# Mutating a minibinder against CsoR

The target was the copper-sensing transcriptional repressor CsoR from Actinomycetes.

Target sequence: MIVRTPTPGATTMPSTPTAPGPSDHGYISDKDRYLARLKRIEGQARGIHRMIDEDSYCIDILTQISALTSALENVALGLLDDHLRHCVVDAARAGGPEATEKLDEASRAIARLIKS

Starting binder sequence: GPSPAARRVRRRIKREIRRAWRRIAARGPSFKNRIGLIMLKYAMIAADAKDEEAELRRHLRSLRRNIALFR

Here is the predicted structure of the unmutated complex.
């Protein structure tokens, strides 16, 4: 029996995973995607700095801070999902003690994110 | 195939995952709760991948520690 539960922040199952190919014809890796999101987040932070410097209305600043926080959280959730997916794949391939170590690492990552 | 004891532990794991899922999802889509749902998703997949009773009992202990973070 397979549990059908929605993923947080999404209404559909993720698409089929794609292994990176050797081609670089417009391909954007997962790393490049995360770096682009972080570059945008850097711009958002600079924008908030500017709003404060210009004495922007407090509620407008708080709205931008909330947006920045959400953007960082989405990066963190993506990284966690990628990490756990790799842990499950590695466990299926390796078995035994290595699988246990990967799952223990996942538990530590979860605890760290919850305490932050 | 898995032993009857292993199958009983797997069923218990799945029941605890489903109960925790309902509780966490009912709280709304906060960052902490979204982390919890991702954890439970992969805990379910891992439970299906394990066949040995000892592995499943370790999984159950780890699951309970992680669920406790979301009380």
């Amino acid at each position: 029996m397979i549990v059908r539960t929605p993923t947080p922040g999404a209404t559909t199952m993720p698409s089929t995973p794609t292994a990176p190919g050797p081609s670089d014809h417009g391909y954007i890796s997962d790393k490049d995607r995360y770096l682009a999101r972080l570059k945008r987040i850097e711009g958002q932070a600079r924008g908030i700095h500017r709003m404060i410097d210009e004495d922007s209305y407090c509620i407008d600043i708080l709205t931008q801070i909330s947006a920045l926080t959400s953007a960082l959280e989405n990066v963190a959730l993506g990284l966690l999902d990628d990490h756990l997916r790799h842990c499950v794949v590695d466990a299926a391939r390796a078995g035994g003690p290595e699988a246990t170590e990967k799952l223990d690492e996942a538990s530590r990552a979860i605890a760290r994110l919850i305490k932050s | 195939g898995p032993s009857p004891a292993a199958r009983r532990v797997r069923r218990r794991i799945k029941r605890e995952i489903r109960r925790a899922w309902r509780r966490i999802a009912a709280r709304g889509p906060s960052f902490k709760n979204r982390i919890g749902l991702i954890m439970l998703k992969y805990a379910m997949i891992a439970a299906d991948a394990k066949d040995e009773e000892a592995e499943l009992r370790r999984h159950l202990r780890s699951l309970r520690r992680n669920i406790a973070l979301f009380r």

All structures and binding outcomes described here were predicted by computer, and none was measured in an experiment.

## Design 1: R34F

R34, in the binder's second helix, lay against target P8 and L77 and hydrogen-bonded to target N74. With phenylalanine in its place, predicted binding was far weaker than for the starting design.

No reliable pose emerged, so the new contacts were unknown. Phenylalanine's side chain cannot donate arginine's hydrogen bond, which may have helped locate the helix.

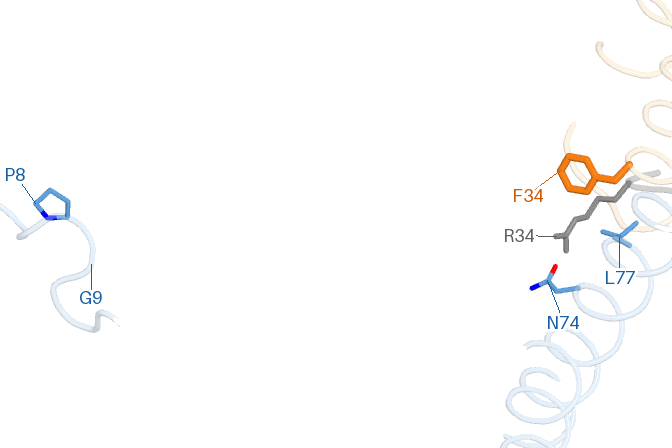
R34F with target P8, G9, N74 and L77, showing the old side chain in gray, the new one in orange and target residues in blue. Here and below, any dashes link polar atoms that lie close in one sampled model; a bond that most other predictions lack is treated as absent in the text.

## Design 2: Y42S

This mutation replaced the binder's Y42, a helix 2 residue that hydrogen-bonded to target D81 and packed against D81, L84, R85 and V88. The design ranked worse than the start.

The pose shifted, with serine touching target L84 and hydrogen-bonding to S107. Several other contacts rearranged, and binder I38 lost target L77. Serine kept a hydroxyl but probably lacked the reach and bulk to hold the original arrangement.

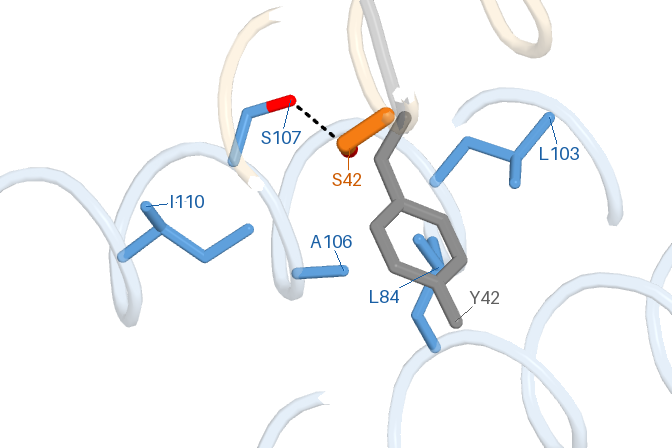
Y42S with target L84, L103, A106, S107 and I110, the old binder overlaid on the new pose.

## Design 3: I13V

I13, in binder helix 1, had no lasting contact with the target. Shortened to valine, it gave a design that outperformed the start in silico and became the running best.

Valine made no lasting contact either, although binder I35 gained packing against target I110. A subtle adjustment between the binder's helices was possible, but the contacts gave no direct explanation.

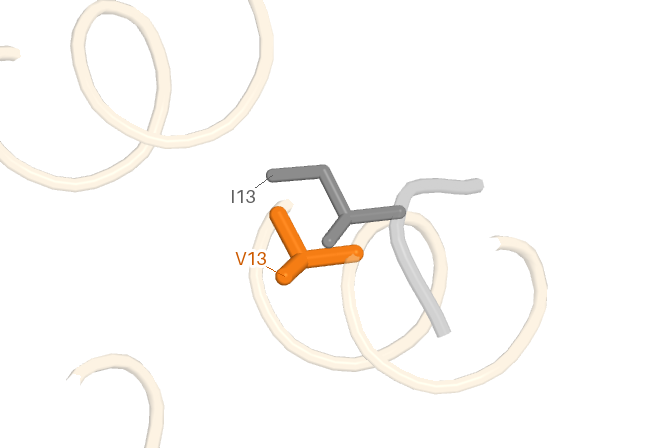
I13V, with no target residue near enough to draw.

## Design 4: R65H

In the running best, R65 on helix 3 formed a salt bridge with target D104. The histidine variant was expected to be a weaker binder and was set aside.

Histidine found no steady partner, and binder I35 lost target I110. Being shorter and mostly uncharged, histidine was probably a poor substitute opposite an aspartate.

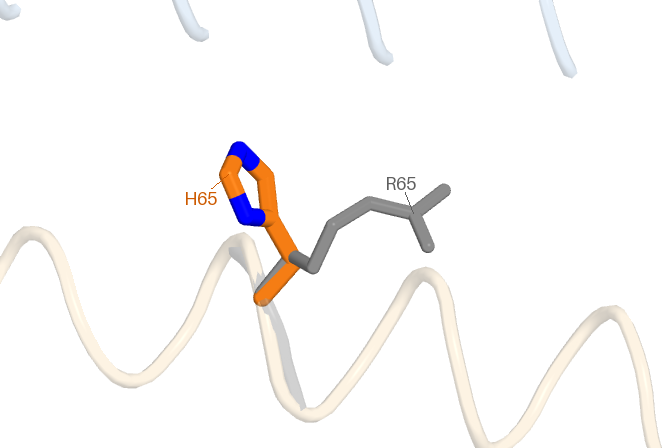
R65H, with the old binder overlaid on the new pose and no target residue near enough to draw.

## Design 5: N66L

Leucine replaced N66, which hydrogen-bonded from binder helix 3 to target S107. Predicted binding was stronger, and N66L joined I13V in the running best.

Leucine only grazed S107, but contacts appeared elsewhere: binder M39 met target A106, binder A49 met target A92, and binder H59 hydrogen-bonded to target T100. Giving up the polar contact may have let the surrounding helices settle more closely.

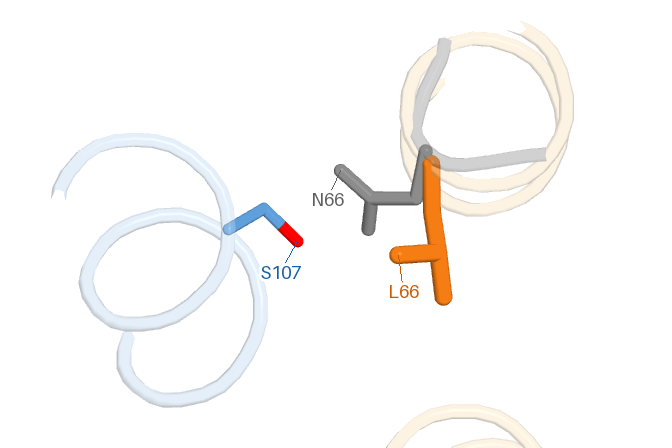
N66L with target S107, the old binder overlaid on the new pose.

## Design 6: Y42V

Binder Y42 now hydrogen-bonded to both the backbone and side chain of target D81, while still packing against D81, L84, R85 and V88. Changing it to valine made the design rank far worse than the running best.

Valine retained only target L84 and V88, and binder K41 ended up near the like-charged target R85. As with serine, a small residue apparently could not supply both tyrosine's broad packing and its bonding to D81.

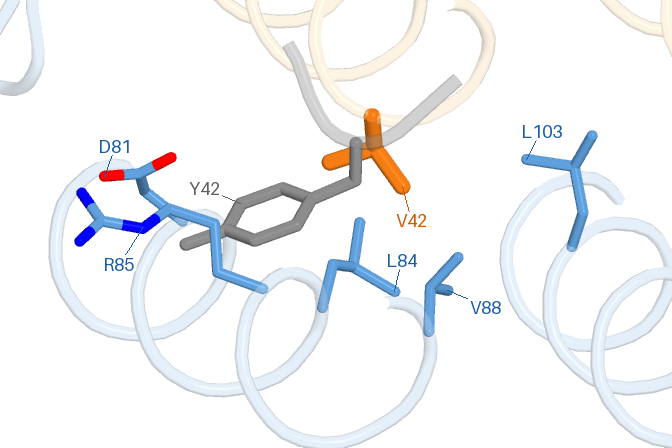
Y42V with target D81, L84, R85, V88 and L103.

## Design 7: F31L, M39E, R65K and L66K

On binder helix 2, F31 covered target E73, A76 and L77, and M39 rested on target A106, S107 and I110. On helix 3, R65 paired with target D104 and L66 brushed target S107. With all four mutated, the design greatly underperformed the running best in silico.

It could not be placed on the target with confidence. Putting glutamate's charge against a largely nonpolar patch was a plausible cause, but no mutation was tested separately.

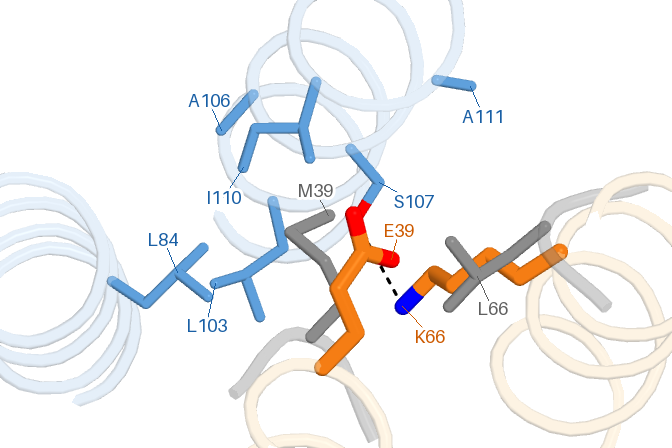
M39E and L66K with target L84, L103, A106, S107, I110 and A111.

## Design 8: I38F

I38, in binder helix 2, sat among target P6, L77, L80 and D81. Phenylalanine here gave much weaker predicted binding.

The ring kept target L77 and D81 but lost P6 and L80, while binder M39 picked up target L84. Both side chains are hydrophobic, so shape was the likelier problem.

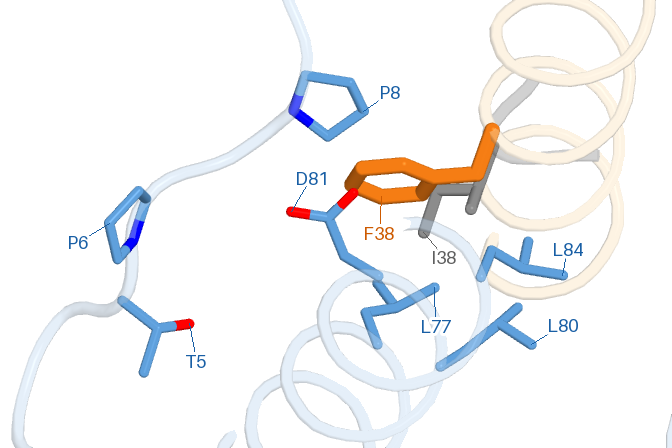
I38F with target T5, P6, P8, L77, L80, D81 and L84.

## Design 9: I38W

The same isoleucine, packed against target P6, L77, L80 and D81, was changed to tryptophan. This design ranked far worse than the running best.

The prediction yielded no dependable pose. Together with I38F, this suggested that the site had little room for a large, flat ring.

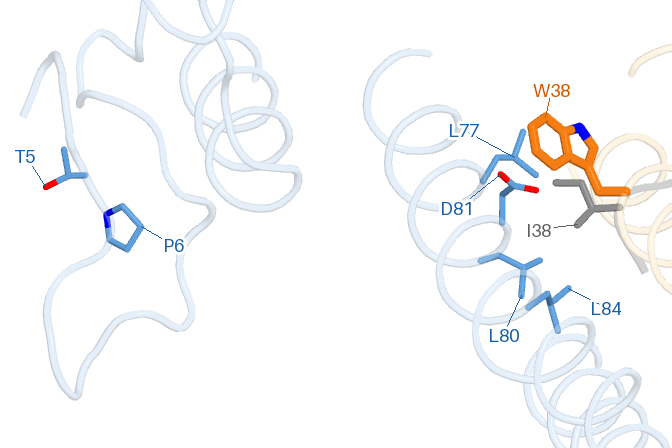
I38W with target T5, P6, L77, L80, D81 and L84.

## Design 10: R58Y

Tyrosine replaced R58, which made only glancing contact from binder helix 3 with target P97 and T100. Predicted binding was essentially unchanged, and the running best kept arginine.

Tyrosine packed against target P97, T100 and E101, and binder I35 reached target I114. The extra packing may have been too peripheral to matter.

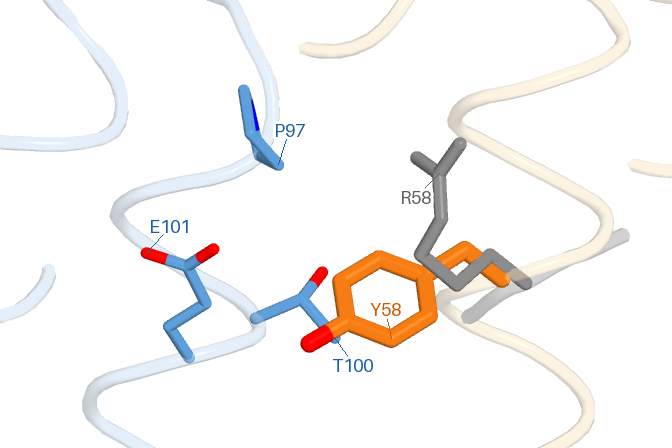
R58Y with target P97, T100 and E101.

## Design 11: A25I

A25, in binder helix 1, touched target G9 and shared a backbone hydrogen bond with it. The isoleucine variant ranked about level with the running best and was not carried forward.

Isoleucine merely skimmed target A10. Losing the G9 contacts at no evident cost suggested that they contributed little.

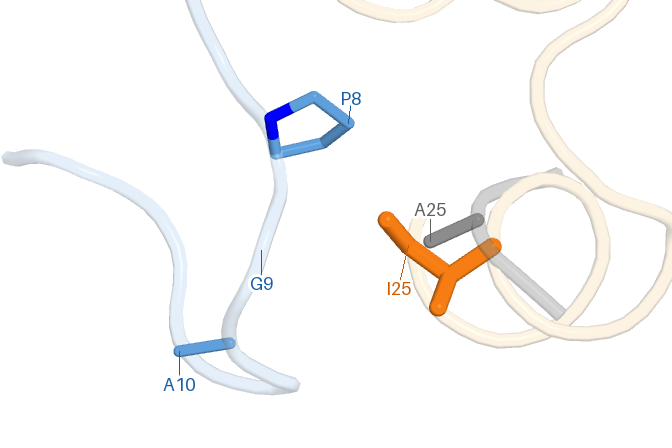
A25I with target P8, G9 and A10.

## Design 12: R22K, L40I, K41A and E55F

On binder helix 2, K41 formed a salt bridge with target D81, while L40 had no steady partner. R22 on helix 1 lightly touched target T11, as E55 on helix 3 did target G96 and P97. The combined design was expected to be a much weaker binder.

Of the new residues, only F55 even brushed the target, at T100. The salt bridge vanished, along with binder I38's packing on D81, Y42's bond to the D81 backbone and binder K50's bond to T100. The losses around D81 made K41A a suspect, though its effect was not isolated.

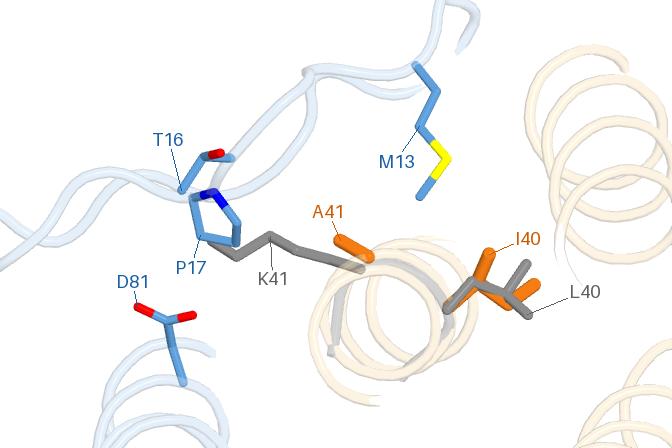
K41A and L40I with target M13, T16, P17 and D81.

## Design 13: I38N

Asparagine took the place of binder I38 amid target P6, L77, L80 and D81. The design underperformed the running best in silico.

Asparagine touched and hydrogen-bonded to D81 but lost the other partners, and binder Y42 lost its bond to the D81 backbone. The new polar contact apparently did not repay the lost hydrophobic packing, although this compact residue cost less than either aromatic.

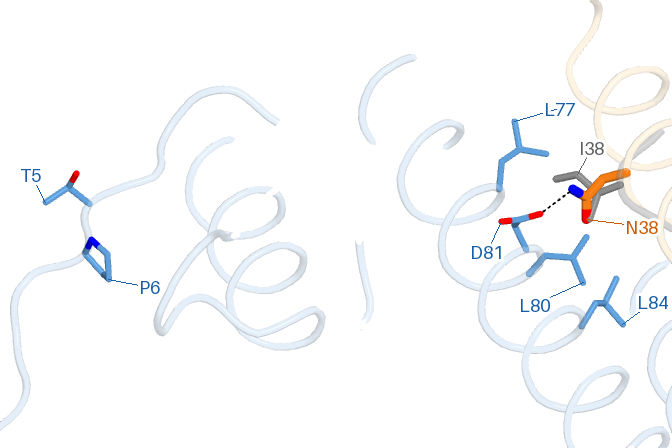
I38N with target T5, P6, L77, L80, D81 and L84.

## Design 14: R34K, Y42K, H59S and F70I

On binder helix 2, R34 engaged target P8, N74 and L77, and Y42 engaged target D81, L84, R85 and V88. On helix 3, H59 hydrogen-bonded to target T100 and F70 leaned on target I114. Predicted binding was far weaker once all four were mutated.

The pose was too uncertain to interpret. Earlier single mutations pointed to positions 34 and 42 as likely contributors, but the blame could not be apportioned.

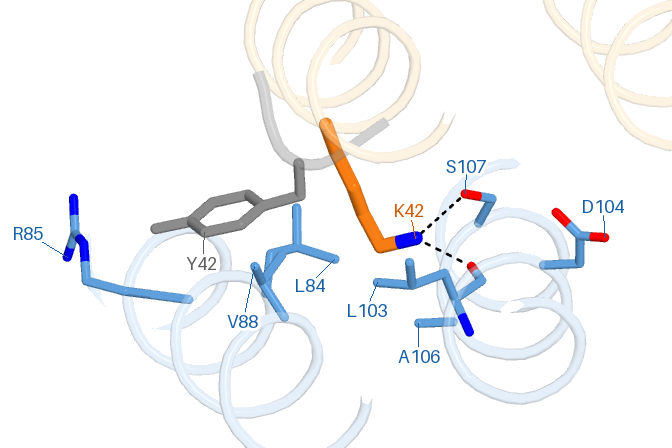
Y42K with target L84, R85, V88, L103, D104, A106 and S107.

## Design 15: E55D

E55, on binder helix 3, just reached target G96 and P97. With aspartate there, the design ranked about the same, and the running best stood.

Aspartate kept those faint contacts. Binder F31 and I35 gained target L113, and I35 also gained I114, to no apparent benefit. Keeping the charge at a marginal position probably changed little.

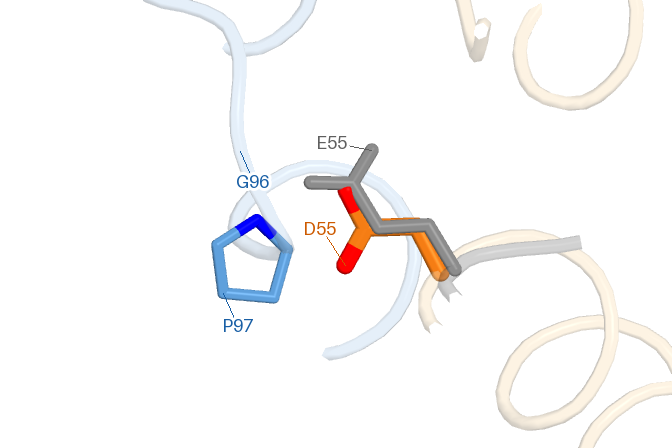
E55D with target G96 and P97.

## Design 16: L40F

Phenylalanine replaced L40, which sat on binder helix 2 without consistently touching the target. The design performed on a par with the running best in silico and was not kept.

The ring also lacked a target partner, which may explain the tolerance. New packing of binder I35 on target L113 and I114, and binder M39 on target L80, brought no clear gain.

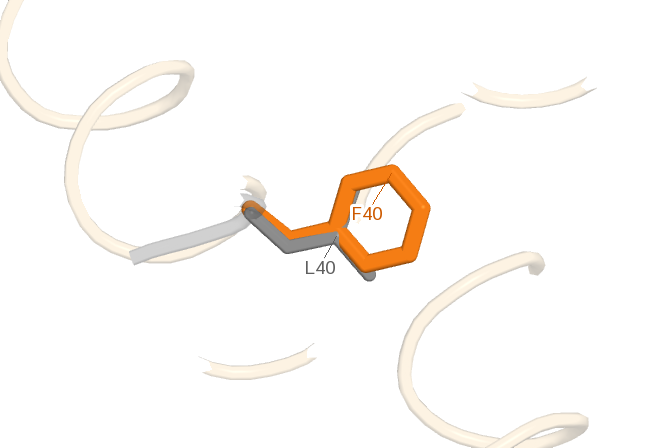
L40F, with no target residue near enough to draw.

## Design 17: R34P

Binder R34, with its hydrogen bond to target N74 and packing on P8 and L77, was mutated to proline. The result was expected to be a far weaker binder.

Only the L77 contact survived. Like phenylalanine, proline could not supply the bond to N74, a likely shared cause, and it may also have strained helix 2.

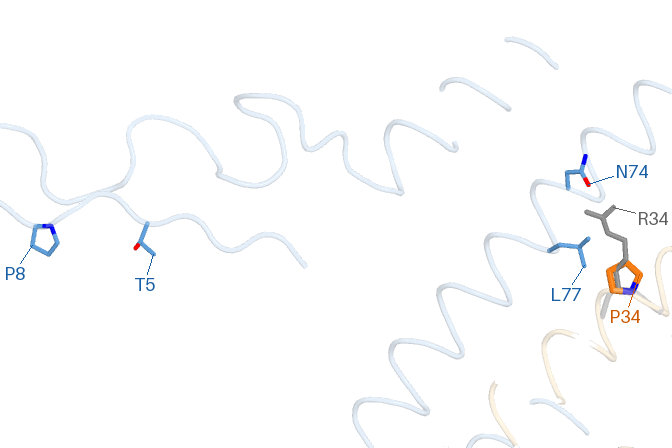
R34P with target T5, P8, N74 and L77.

## Design 18: G1P, R12K, A43Y and E52D

A43, on binder helix 2, scarcely reached target L103. The binder's loop residues G1 and E52, and R12 on helix 1, had no steady target contacts. The design carrying all four mutations ranked better and became the running best.

Tyrosine packed against L103, the other new residues stayed out of contact, and binder A49 lost target A92. Filling space beside a hydrophobic leucine was a plausible benefit, but A43Y was never tested alone.

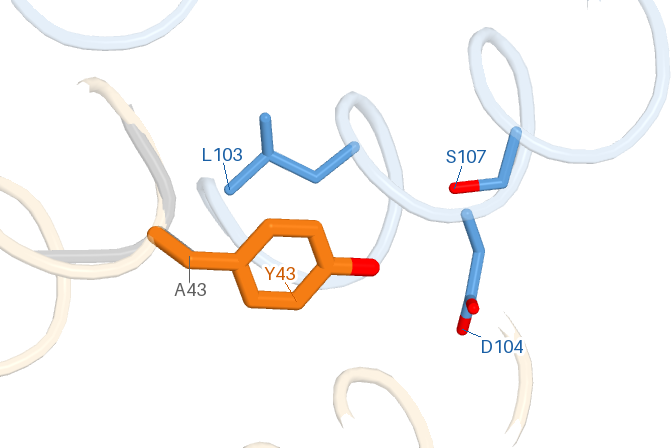
A43Y with target L103, D104 and S107.

## Design 19: V9A, K32R, D48E and R71D

K32, on binder helix 2, lay against target I114. The binder's V9 on helix 1, D48 on helix 2 and terminal R71 had no lasting target partners. Together the mutations left predicted binding about the same, and none was retained.

Arginine kept the I114 contact, binder E48 grazed target S15, and binder Y43 gained a hydrogen bond to target S107. The interface was probably preserved because its direct substitution was conservative.

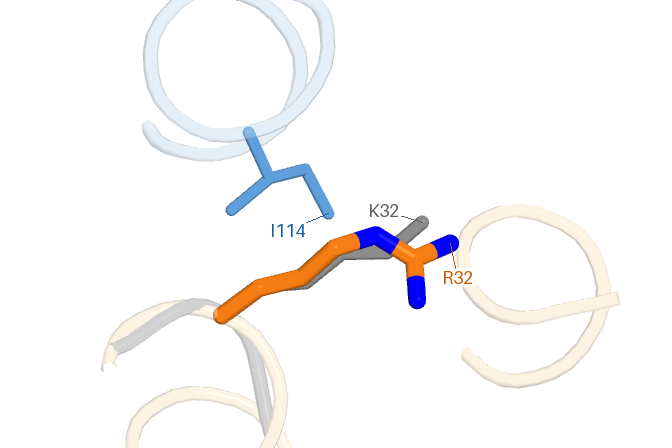
K32R with target I114, the old binder overlaid on the new pose.

## The final design: G1P, R12K, I13V, A43Y, E52D and N66L

Design 18 was the best overall. It ranked far better than the start, and its interface was predicted with confidence.

Final binder sequence: PPSPAARRVRRKVKREIRRAWRRIAARGPSFKNRIGLIMLKYYMIAADAKDDEAELRRHLRSLRRLIALFR

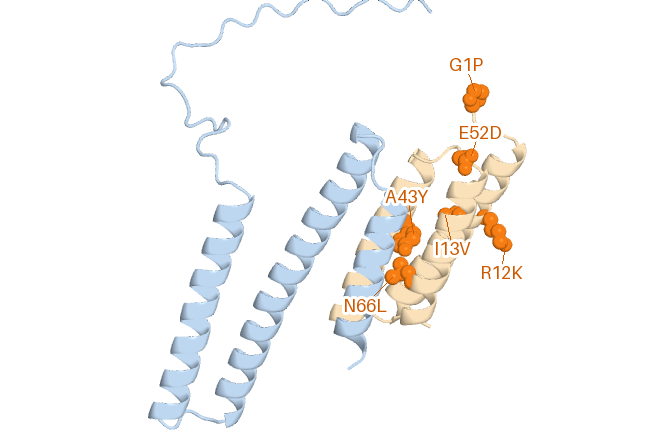
The final complex, with the target in pale blue, the binder in pale orange and side chains that differ from the start as orange spheres.

## What the predictions favored against CsoR

Binder helix 2 carried the core of the interface. The predictions favored arginine at 34 to reach target N74, a compact hydrophobic isoleucine at 38 against target L77 and L80, and tyrosine at 42 to bond with target D81 while covering L84, R85 and V88. On helix 3, they favored a long, positive side chain at 65 opposite target D104. Leucine at 66 and valine at 13 were also preferred, apparently for indirect reasons.

Evidence from combined mutations was less certain. It supported phenylalanine at binder position 31, methionine at 39 beside target I110, lysine at 41 facing target D81, and tyrosine at 43 against target L103. Other contacts were seen but never tested alone, including binder I35, L69 and F70 on the target's hydrophobic surface and binder K50, R58 and H59 around target E98 and T100.

The changes to avoid, by these predictions, were phenylalanine or proline at binder position 34, aromatic rings or polar asparagine at 38, small side chains at 42, and loss of the salt bridge at 65.